Client: Which surface does this antibody Fv cover on its target, a metalloregulator ArsR/SmtB family transcription factor from Chloroflexota?

Target: MESEQYEECLMLLKAVADESRLRMVGLMSERAYTVSEMANVFNLTEPTVSHHVSKLHAAGLLRLRMEGNQRFYSINEKRLATLKAYVNGIEKLPTRAEKAKLDTAWIEALEWSEADKKVLRDYTANGKLTQLPVKTAKFLVVLKWLLTKFEPGTHYTEKQVNAILGSAHEDFATLRRSMVDYGYMRRERGGGDYWLTPEDEKSS

Starting Fv: VH: QVQLVQSGAEVKKPGASVKVSCKASGYGSTDLLIHWVRQAPGQRLEWMGWIQIGSVGTKYSQKFQGRVTITRDTSASTAYMELSSLRSEDTAVYYCAGLNLGSEDATSLVYWGQGTLVTVSS VL: DIQMTQSPSTLSASVGDRVTITCRASQSIRDNLAWYQQKPGKAPKLLIYDASSLHSGVPSRFSGSGSGTEFTLTISSLQPDDFATYYCQQDYRYKVTFGQGTKVEIK

Predicted starting complex, target first:
């Protein structure tokens, strides 16, 4: 995941490398704002502000909150902290070859296709997910990996499922719901008992 | 390389069901994700759901939940879409479209079947 | 649900014209946008994926740009083969939504 970390750092830096966007980051760190409010503060047109907000939002630096018809944007503090951490250690960012060898040995040992391994390289660091893929095809590869953490034929409580998934990513509820929704795991009505869908079953 | 070949056109009466097949070839050992998409005359494309050919994974569009069943026969490399309780507004061309899982170049619907016209009339 | 809105709905143009089609998402989809060309009686054909990446075998006169909520498909010099309907499509957050289409017609 060193290549994704390096590219993520570059993407975040590019997102804030603009005078207007830097000022907007500062403003949205204080409270949530609408595009109209920011246009007034900076004496810019709403299309101009919307353009800048879209660039910051595409980089994941903003949170959007809907109140009625209005869109309120504020800083995603976790993503801003990620950027700060990258900048604080910018001279220590590992080369792709050095860090990738250490972080990806477990991936290279898998008897998986090269395409699937690439998804794992891109979305994991230190054996944990760095983010959830937003595209279905990549997300299903991540789920395939997470499913290997469960034993076929074993039943789990929801707390046990959450603990296993939580070791890989903080949003274990999304992962758990997706595994059930997509049919990779089954769950008893009432929600206390989970198990892997047996591989010999066909969807029909 | 990858080819998706669909079953032929169907004419159905309201209240009936239709099952359209989509046979995949040329995808090698990588699992294939097949989406079902329909297009009524003069209308936009409408997503119905997806299925993996080589695993149990499925997902349905909320609009079609309860009326659509998407299945597969892994040994035949074939996905199926069955739509029940047909109405005249279900008259459309039904497409299967897909991509290889994990492929960087195929993160979108690269492979398309030829389409299956389903006509629902009295 | 993420709504995709294309503009214009119909566009009249001549061979050689520069054509621009816009697609707007109701919320950020980052760069998770594809463009398709569809001719009557045919399945859609992928042109652009990830907002700006040209699919293999697609002529270089096609280009895509944008991120977040606003996206553009550009045909730099329209050819006779380019008269068709164009759709944008998003797959952010595991659901698929298409725009309503833009028909490019001979002027």
């Amino acid at each position: 995941m060193e290549s994704e970390q390096y590219e993520e750092c570059l993407m975040l830096l590019k997102a804030v490398a603009d005078e207007s966007r830097l000022r907007m980051v500062g403003l949205m760190s204080e409270r949530a704002y609408t595009v109209s409010e920011m246009a007034n503060v900076f004496n810019l047109t709403e299309p101009t502000v919307s353009h800048h907000v879209s660039k910051l939002h595409a980089a994941g630096l903003l949170r959007l909150r809907m109140e009625g018809n209005q869109r309120f944007y504020s800083i995603n503090e976790k993503r801003l902290a990620t950027l700060k951490a990258y900048v604080n250690g910018i001279e220590k960012l590992p080369t792709r070859a050095e860090k990738a060898k250490l972080d990806t040995a477990w991936i290279e040992a898998l008897e998986w296709s090269e395409a699937d391994k690439k998804v794992l390289r891109d979305y994991t660091a230190n054996g944990k997910l760095t983010q959830l893929p937003v595209k279905t095809a990549k997300f299903l590869v991540v789920l395939k990996w997470l499913l290997t953490k469960f034993e076929p034929g074993t039943h789990y409580t929801e707390k046990q499922v959450n603990a296993i998934l939580g070791s890989a990513h903080e949003d274990f509820a999304t992962l758990r719901r997706s595994m059930v929704d997509y049919g990779y795991m089954r769950r008893e009505r009432g929600g206390g008992d989970y198990w892997l869908t047996p591989e010999d079953e066909k969807s029909s | 390389q990858v080819q998706l070949v669909q079953s032929g056109a169907e004419v159905k009466k309201p209240g009936a069901s239709v099952k359209v097949s989509c046979k995949a070839s040329g995808y090698g050992s990588t699992d294939l994700l097949i989406h079902w998409v329909r297009q009524a005359p003069g209308q936009r494309l409408e997503w119905m759901g997806w299925i993996q050919i080589g695993s149990v994974g499925t997902k349905y569009s909320q609009k079609f939940q309860g009326r659509v069943t998407i299945t597969r026969d892994t040994s035949a490399s074939t996905a199926y879409m069955e739509l029940s309780s047909l109405r005249s507004e279900d008259t459309a061309v039904y497409y299967c479209a897909g991509l290889n899982l994990g492929s960087e170049d195929a993160t979108s619907l690269v492979y398309w079947g030829q389409g299956t016209l389903v006509t629902v009339s009295s | 649900d993420i709504q995709m809105t294309q503009s214009p709905s119909t566009l009249s143009a001549s061979v050689g014209d520069r054509v621009t089609i816009t697609c707007r998402a109701s919320q950020s989809i980052r760069d998770n946008l594809a463009w398709y060309q569809q001719k009557p009686g045919k399945a859609p054909k992928l042109l652009i994926y990830d907002a700006s990446s040209l699919h293999s075998g697609v002529p270089s006169r096609f280009s895509g740009s944008g991120s977040g909520t606003e996206f553009t498909l550009t045909i730099s010099s329209l050819q006779p083969d380019d008269f068709a309907t164009y759709y944008c499509q998003q797959d952010y957050r595991y659901k698929v939504t298409f725009g309503q289409g833009t028909k490019v017609e001979i002027k």

Consultant: It covers the loop and helix from P133 to L140, plus a patch around Y182 and Y184. All structures and binding effects here are computed estimates, with no experiment behind them. Binder residues carry VH or VL, target residues have no prefix, and numbering is sequential along each chain.

Client: What do VH W50T and VL S28H do?

Consultant: The predicted effect is strongly negative, and no reliable pose emerges. VH W50 rests against T136, L140 and Y182, whereas VL S28 has no steady contact, so losing the large ring is the likelier cause.

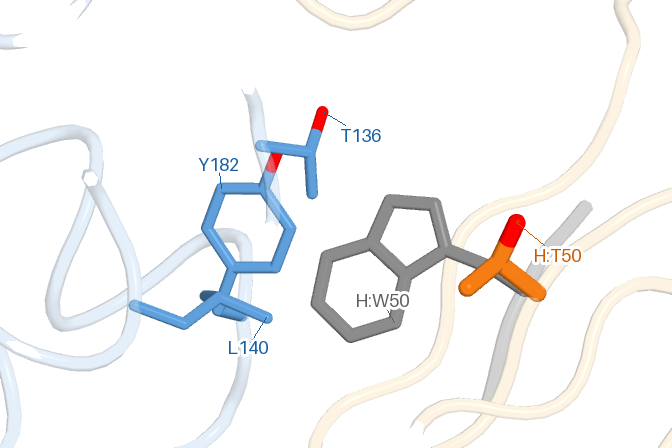
VH W50T beside T136, L140 and Y182, with the old side chain gray, the new one orange and target residues blue. Each close-up shows one of several predicted models, with close polar atoms joined by dashes; only those that persist from model to model count as bonds in the text.

Client: And VH T107W with VL N32E and D91Y?

Consultant: This design is expected to be a much weaker binder. All three original residues meet K135, through packing, a hydrogen bond and a salt bridge respectively. Disturbing them together may explain why the model cannot place the Fv.

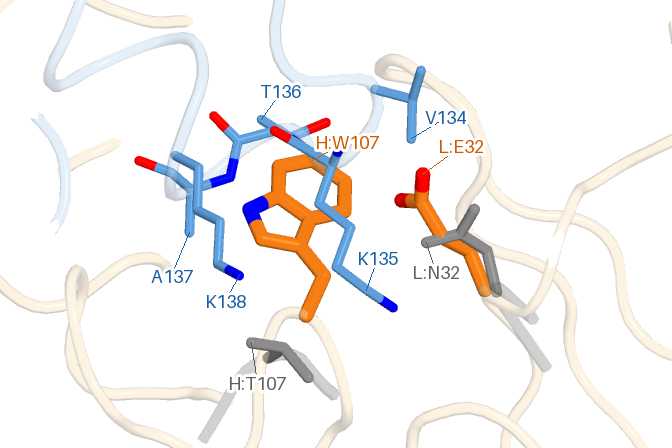
VH T107W and VL N32E overlaid on the earlier pose, near V134 through K138.

Client: What about VH T58I and VL D91W?

Consultant: The pair is predicted to boost binding, and the design becomes the parent sequence. VH I58 keeps the backbone hydrogen bond with Y182, while VL W91 trades the K135 salt bridge for packing and a hydrogen bond at T136. The pose shifts, pairing VL D31 with K135 and loosening contact with L140. Neither swap can take sole credit.

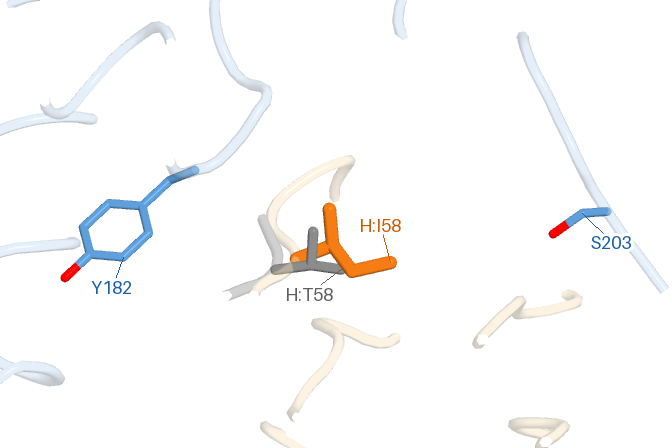
VH T58I with Y182 and S203.

Client: How do VH S55D, VH T107Y and VL W91E fare?

Consultant: The design is superior by the score and becomes the parent sequence. VH D55 meets K202. VH Y107 leaves K135 to lie against A137 and K138, hydrogen bonding to the A115 backbone. VL E91 lies along K135 and hydrogen bonds to both backbone and side chain of T136. Another shift restores packing on L140, though VL D31 and N32 lose their polar links to K135.

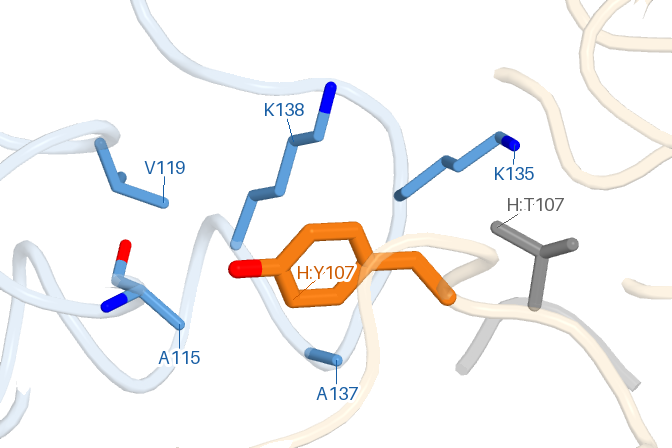
VH T107Y among A115, K135, A137 and K138.

Client: What follows from VH L99F and VL E91D?

Consultant: Binding is far less likely, by the model. VH F99 gains packing on A137, but VL D91 loses both T136 hydrogen bonds, and VH L33 and Q52 lose contacts with that helix. The shorter acid, the bulkier ring or both could be responsible.

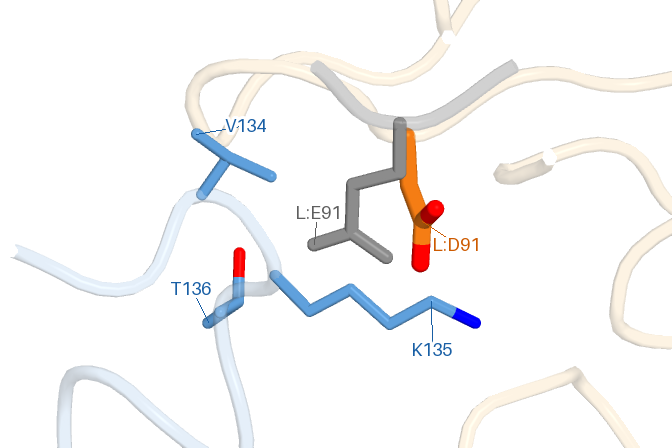
VL E91D beside V134, K135 and T136.

Client: And VH G102K, VH E104I and VL Y94R?

Consultant: The predicted effect is about neutral, so the parent sequence stays. VH K102 touches S113 in place of a backbone hydrogen bond, and VH I104 reaches A115. VL R94 preserves the tyrosine's hydrogen bonds to the P133 and V134 backbone, which may explain its tolerance.

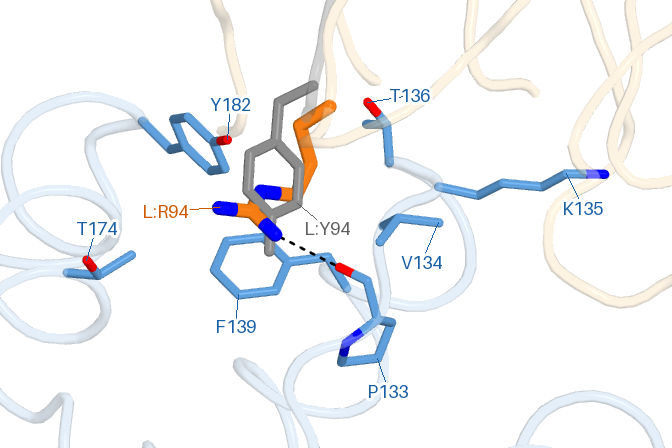
VL Y94R with P133, V134, T136 and F139.

Client: What about VH G57M with VL Y92A and R93Y?

Consultant: These swaps are predicted to diminish binding sharply, leaving no dependable pose. VH G57 sits close to Y182 and Y184, where a side chain may not fit, and VL Y92A removes a ring that covers V134.

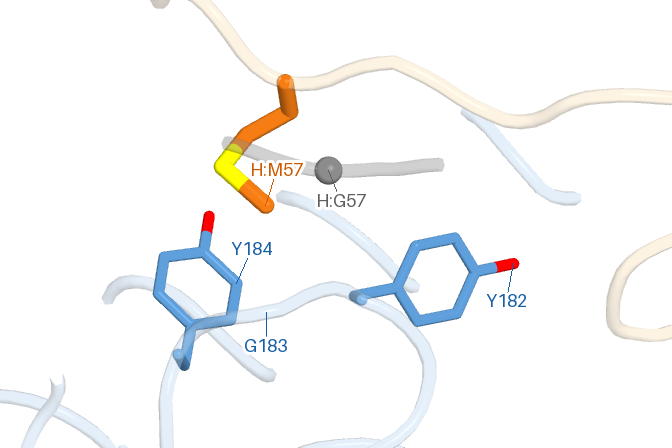
VH G57M beside Y182, G183 and Y184.

Client: Suppose VH Q52E accompanies VH G102K and E104I?

Consultant: The design is roughly level by the score and is not kept. VH E52 and D55 form salt bridges with K144, VH K102 pairs with D116, and VH I104 touches A115 and K118. However, VH L33 leaves A137 and L140, so lost packing may offset the new charge pairs.

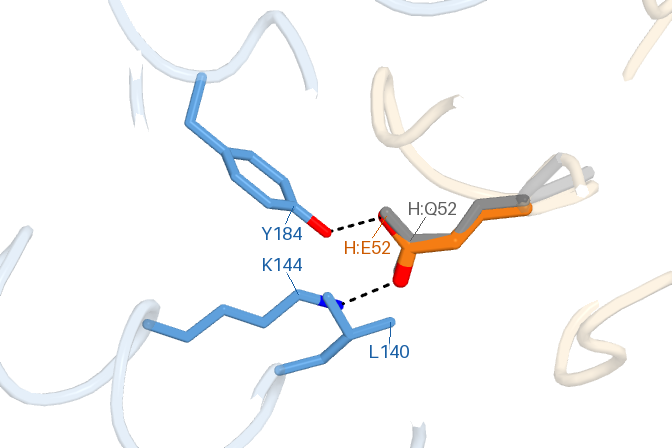
VH Q52E with L140, K144 and Y184.

Client: How about VH G54A, V56G and G57D?

Consultant: A much weaker binder is expected, with no settled pose. The valine that lies against Y184 and K202 disappears, and two glycines gain side chains, possibly crowding the target or straining this CDR-H2 loop.

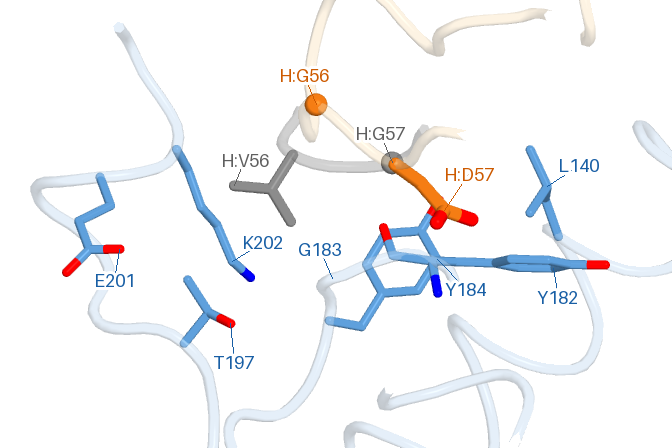
VH V56G and G57D overlaid on the earlier pose, near Y182, Y184 and K202.

Client: And VH Q52E with VL E91D and Y94R?

Consultant: The predicted effect is negative. VH E52 pairs with K144 but leaves L140, and VL R94 keeps the backbone hydrogen bonds. VL D91 gains a K135 salt bridge while giving up its bonds to T136, plausibly a poor exchange.

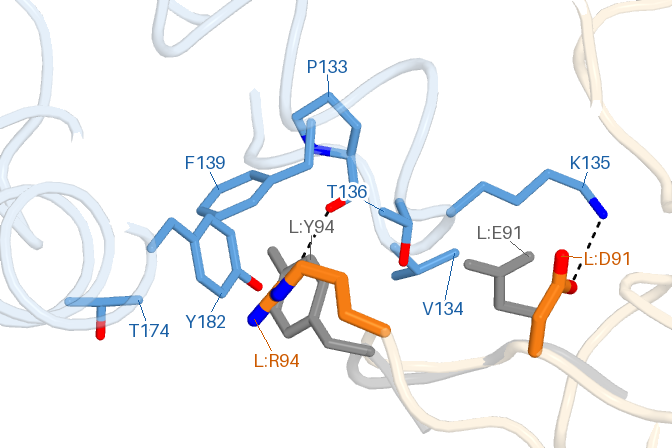
VL Y94R and E91D near P133 through T136 and F139.

Client: What do VH W50H, VH G57M and VL N32L give?

Consultant: The design is far inferior by the score, and its placement is uncertain. It shrinks the VH W50 ring, fills the space beside Y182 and Y184, and alters a K135 neighbor. Any of these could contribute.

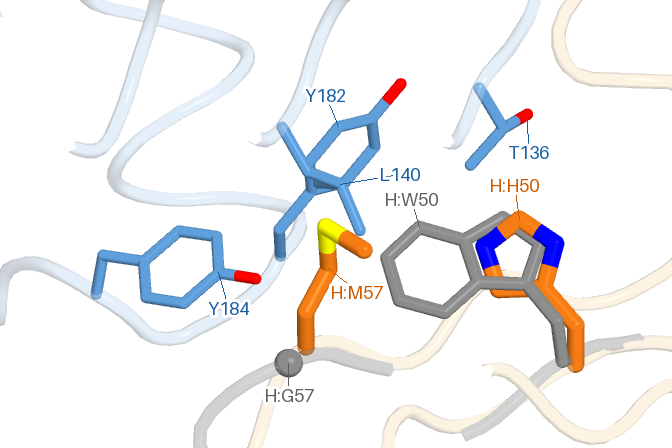
VH W50H and G57M overlaid on the earlier pose, with T136, L140, Y182 and Y184.

Client: What about VH Q52E, VH S108D and VL Y94R?

Consultant: This design is more likely to bind, by the model, and becomes the parent sequence. VH E52 keeps its L140 and Y184 contacts and joins VH D31 and D55 around the positive K144. VH D108 forms a salt bridge with K135, which serine only grazes. VL R94 retains the backbone bonds, though VH K59 loses its bridge to D181. Compared with the earlier design sharing VH E52 and VL R94, the advantage lies in adding VH D108, keeping VL E91, or both.

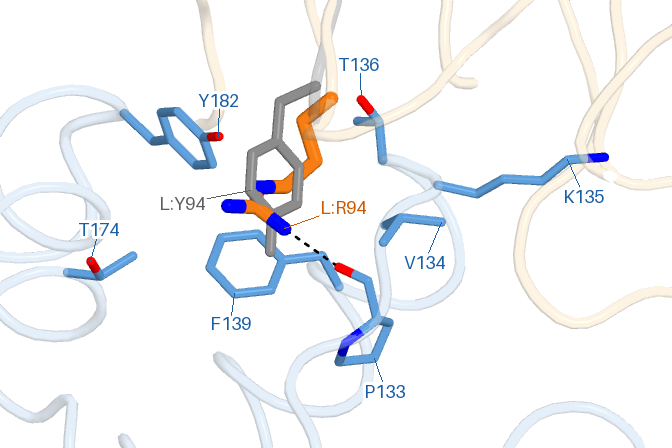
VL Y94R alongside P133, V134 and F139.

Client: And VH G57I with Y107I?

Consultant: They are predicted to diminish binding greatly, with no trustworthy pose. A branched side chain may crowd Y182 and Y184, while A137 and K138 lose their aromatic partner.

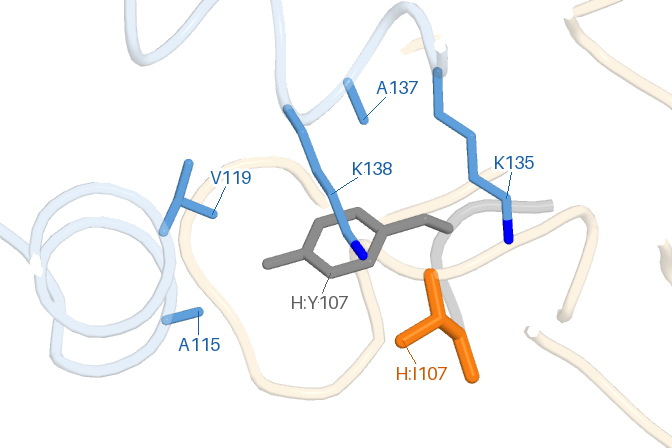
VH Y107I near A115, A137 and K138.

Client: How do VH A106D, VL E91D and VL R94F fare?

Consultant: The design is inferior by the score. VH D106 makes no steady contact, and here VL D91 does keep the T136 bonds. VL F94 rests on F139 and Y182 but loses the hydrogen bonds to P133 and V134, a possible cause alongside reduced packing at A137 and L140.

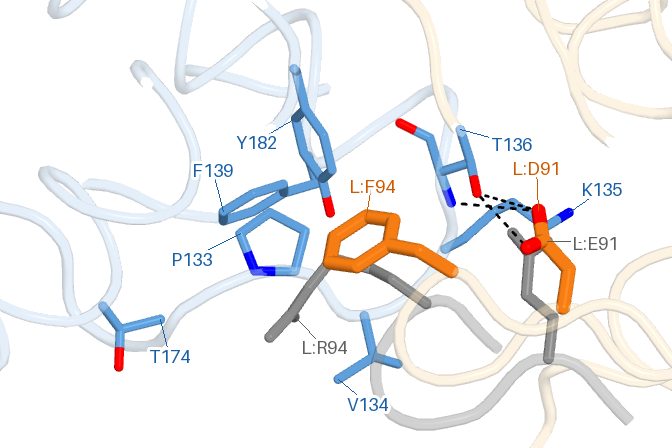
VL R94F and E91D with P133 through T136, F139 and Y182.

Client: What about VH D31E, E52D and S103N?

Consultant: The predicted effect is strongly negative. VH D52 still pairs with K144 but loses L140 and Y184, suggesting that length matters as well as charge. VH E31 keeps K144 yet approaches the like-charged D116, VH D55 loses its K144 bridge, and VH N103 finds no stable partner.

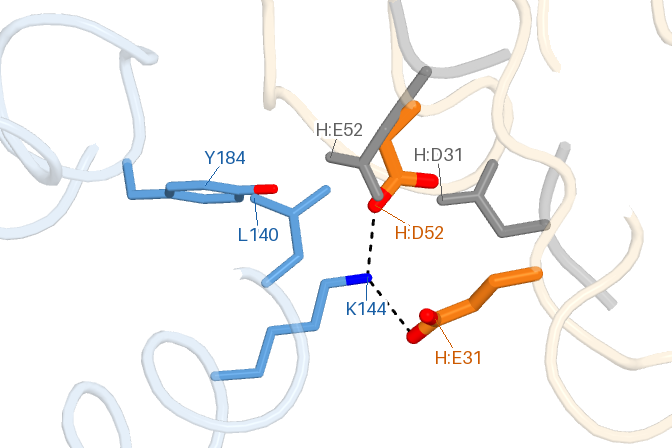
VH E52D and D31E near L140, K144 and Y184.

Client: Which design is best overall?

Consultant: The one carrying VH Q52E, S55D, T58I, T107Y and S108D with VL D91E and Y94R. Its interface is confidently modeled, and it is expected to be a much stronger binder than the start.

Its sequence: VH: QVQLVQSGAEVKKPGASVKVSCKASGYGSTDLLIHWVRQAPGQRLEWMGWIEIGDVGIKYSQKFQGRVTITRDTSASTAYMELSSLRSEDTAVYYCAGLNLGSEDAYDLVYWGQGTLVTVSS VL: DIQMTQSPSTLSASVGDRVTITCRASQSIRDNLAWYQQKPGKAPKLLIYDASSLHSGVPSRFSGSGSGTEFTLTISSLQPDDFATYYCQQEYRRKVTFGQGTKVEIK

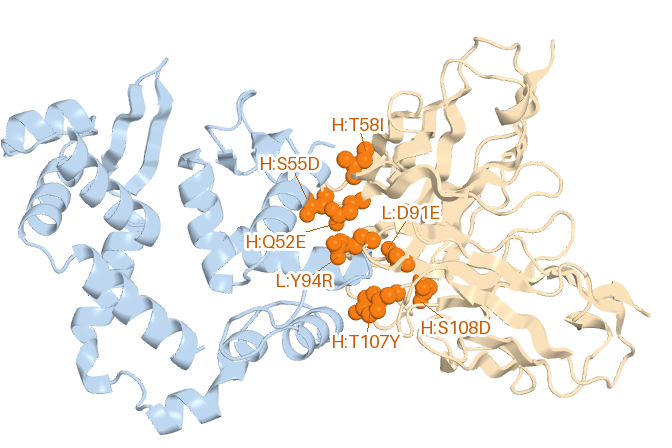
The final complex, target pale blue and binder pale orange, with side chains that differ from the start as orange spheres.

Client: So what does this target want from a binder?

Consultant: The predictions favor a nonpolar center flanked by acids, though the swaps come in groups, so individual roles are inferred. VH L33, W50, L99, L101 and Y107 cover the T136 to L140 helix, and VH V56 covers Y184. Acids at VH 31, 52 and 55 meet K144, while those at VH 108 and VL 50 meet K135. Glutamate seems to suit VH 52 and VL 91, reaching Y184 and T136 respectively, and either arginine or tyrosine at VL 94 holds the P133 and V134 backbone.

They disfavor designs that shrink VH W50, put a side chain on VH G57, or shorten either glutamate. Extra salt bridges appear to offer little when packing or hydrogen bonds are lost in return.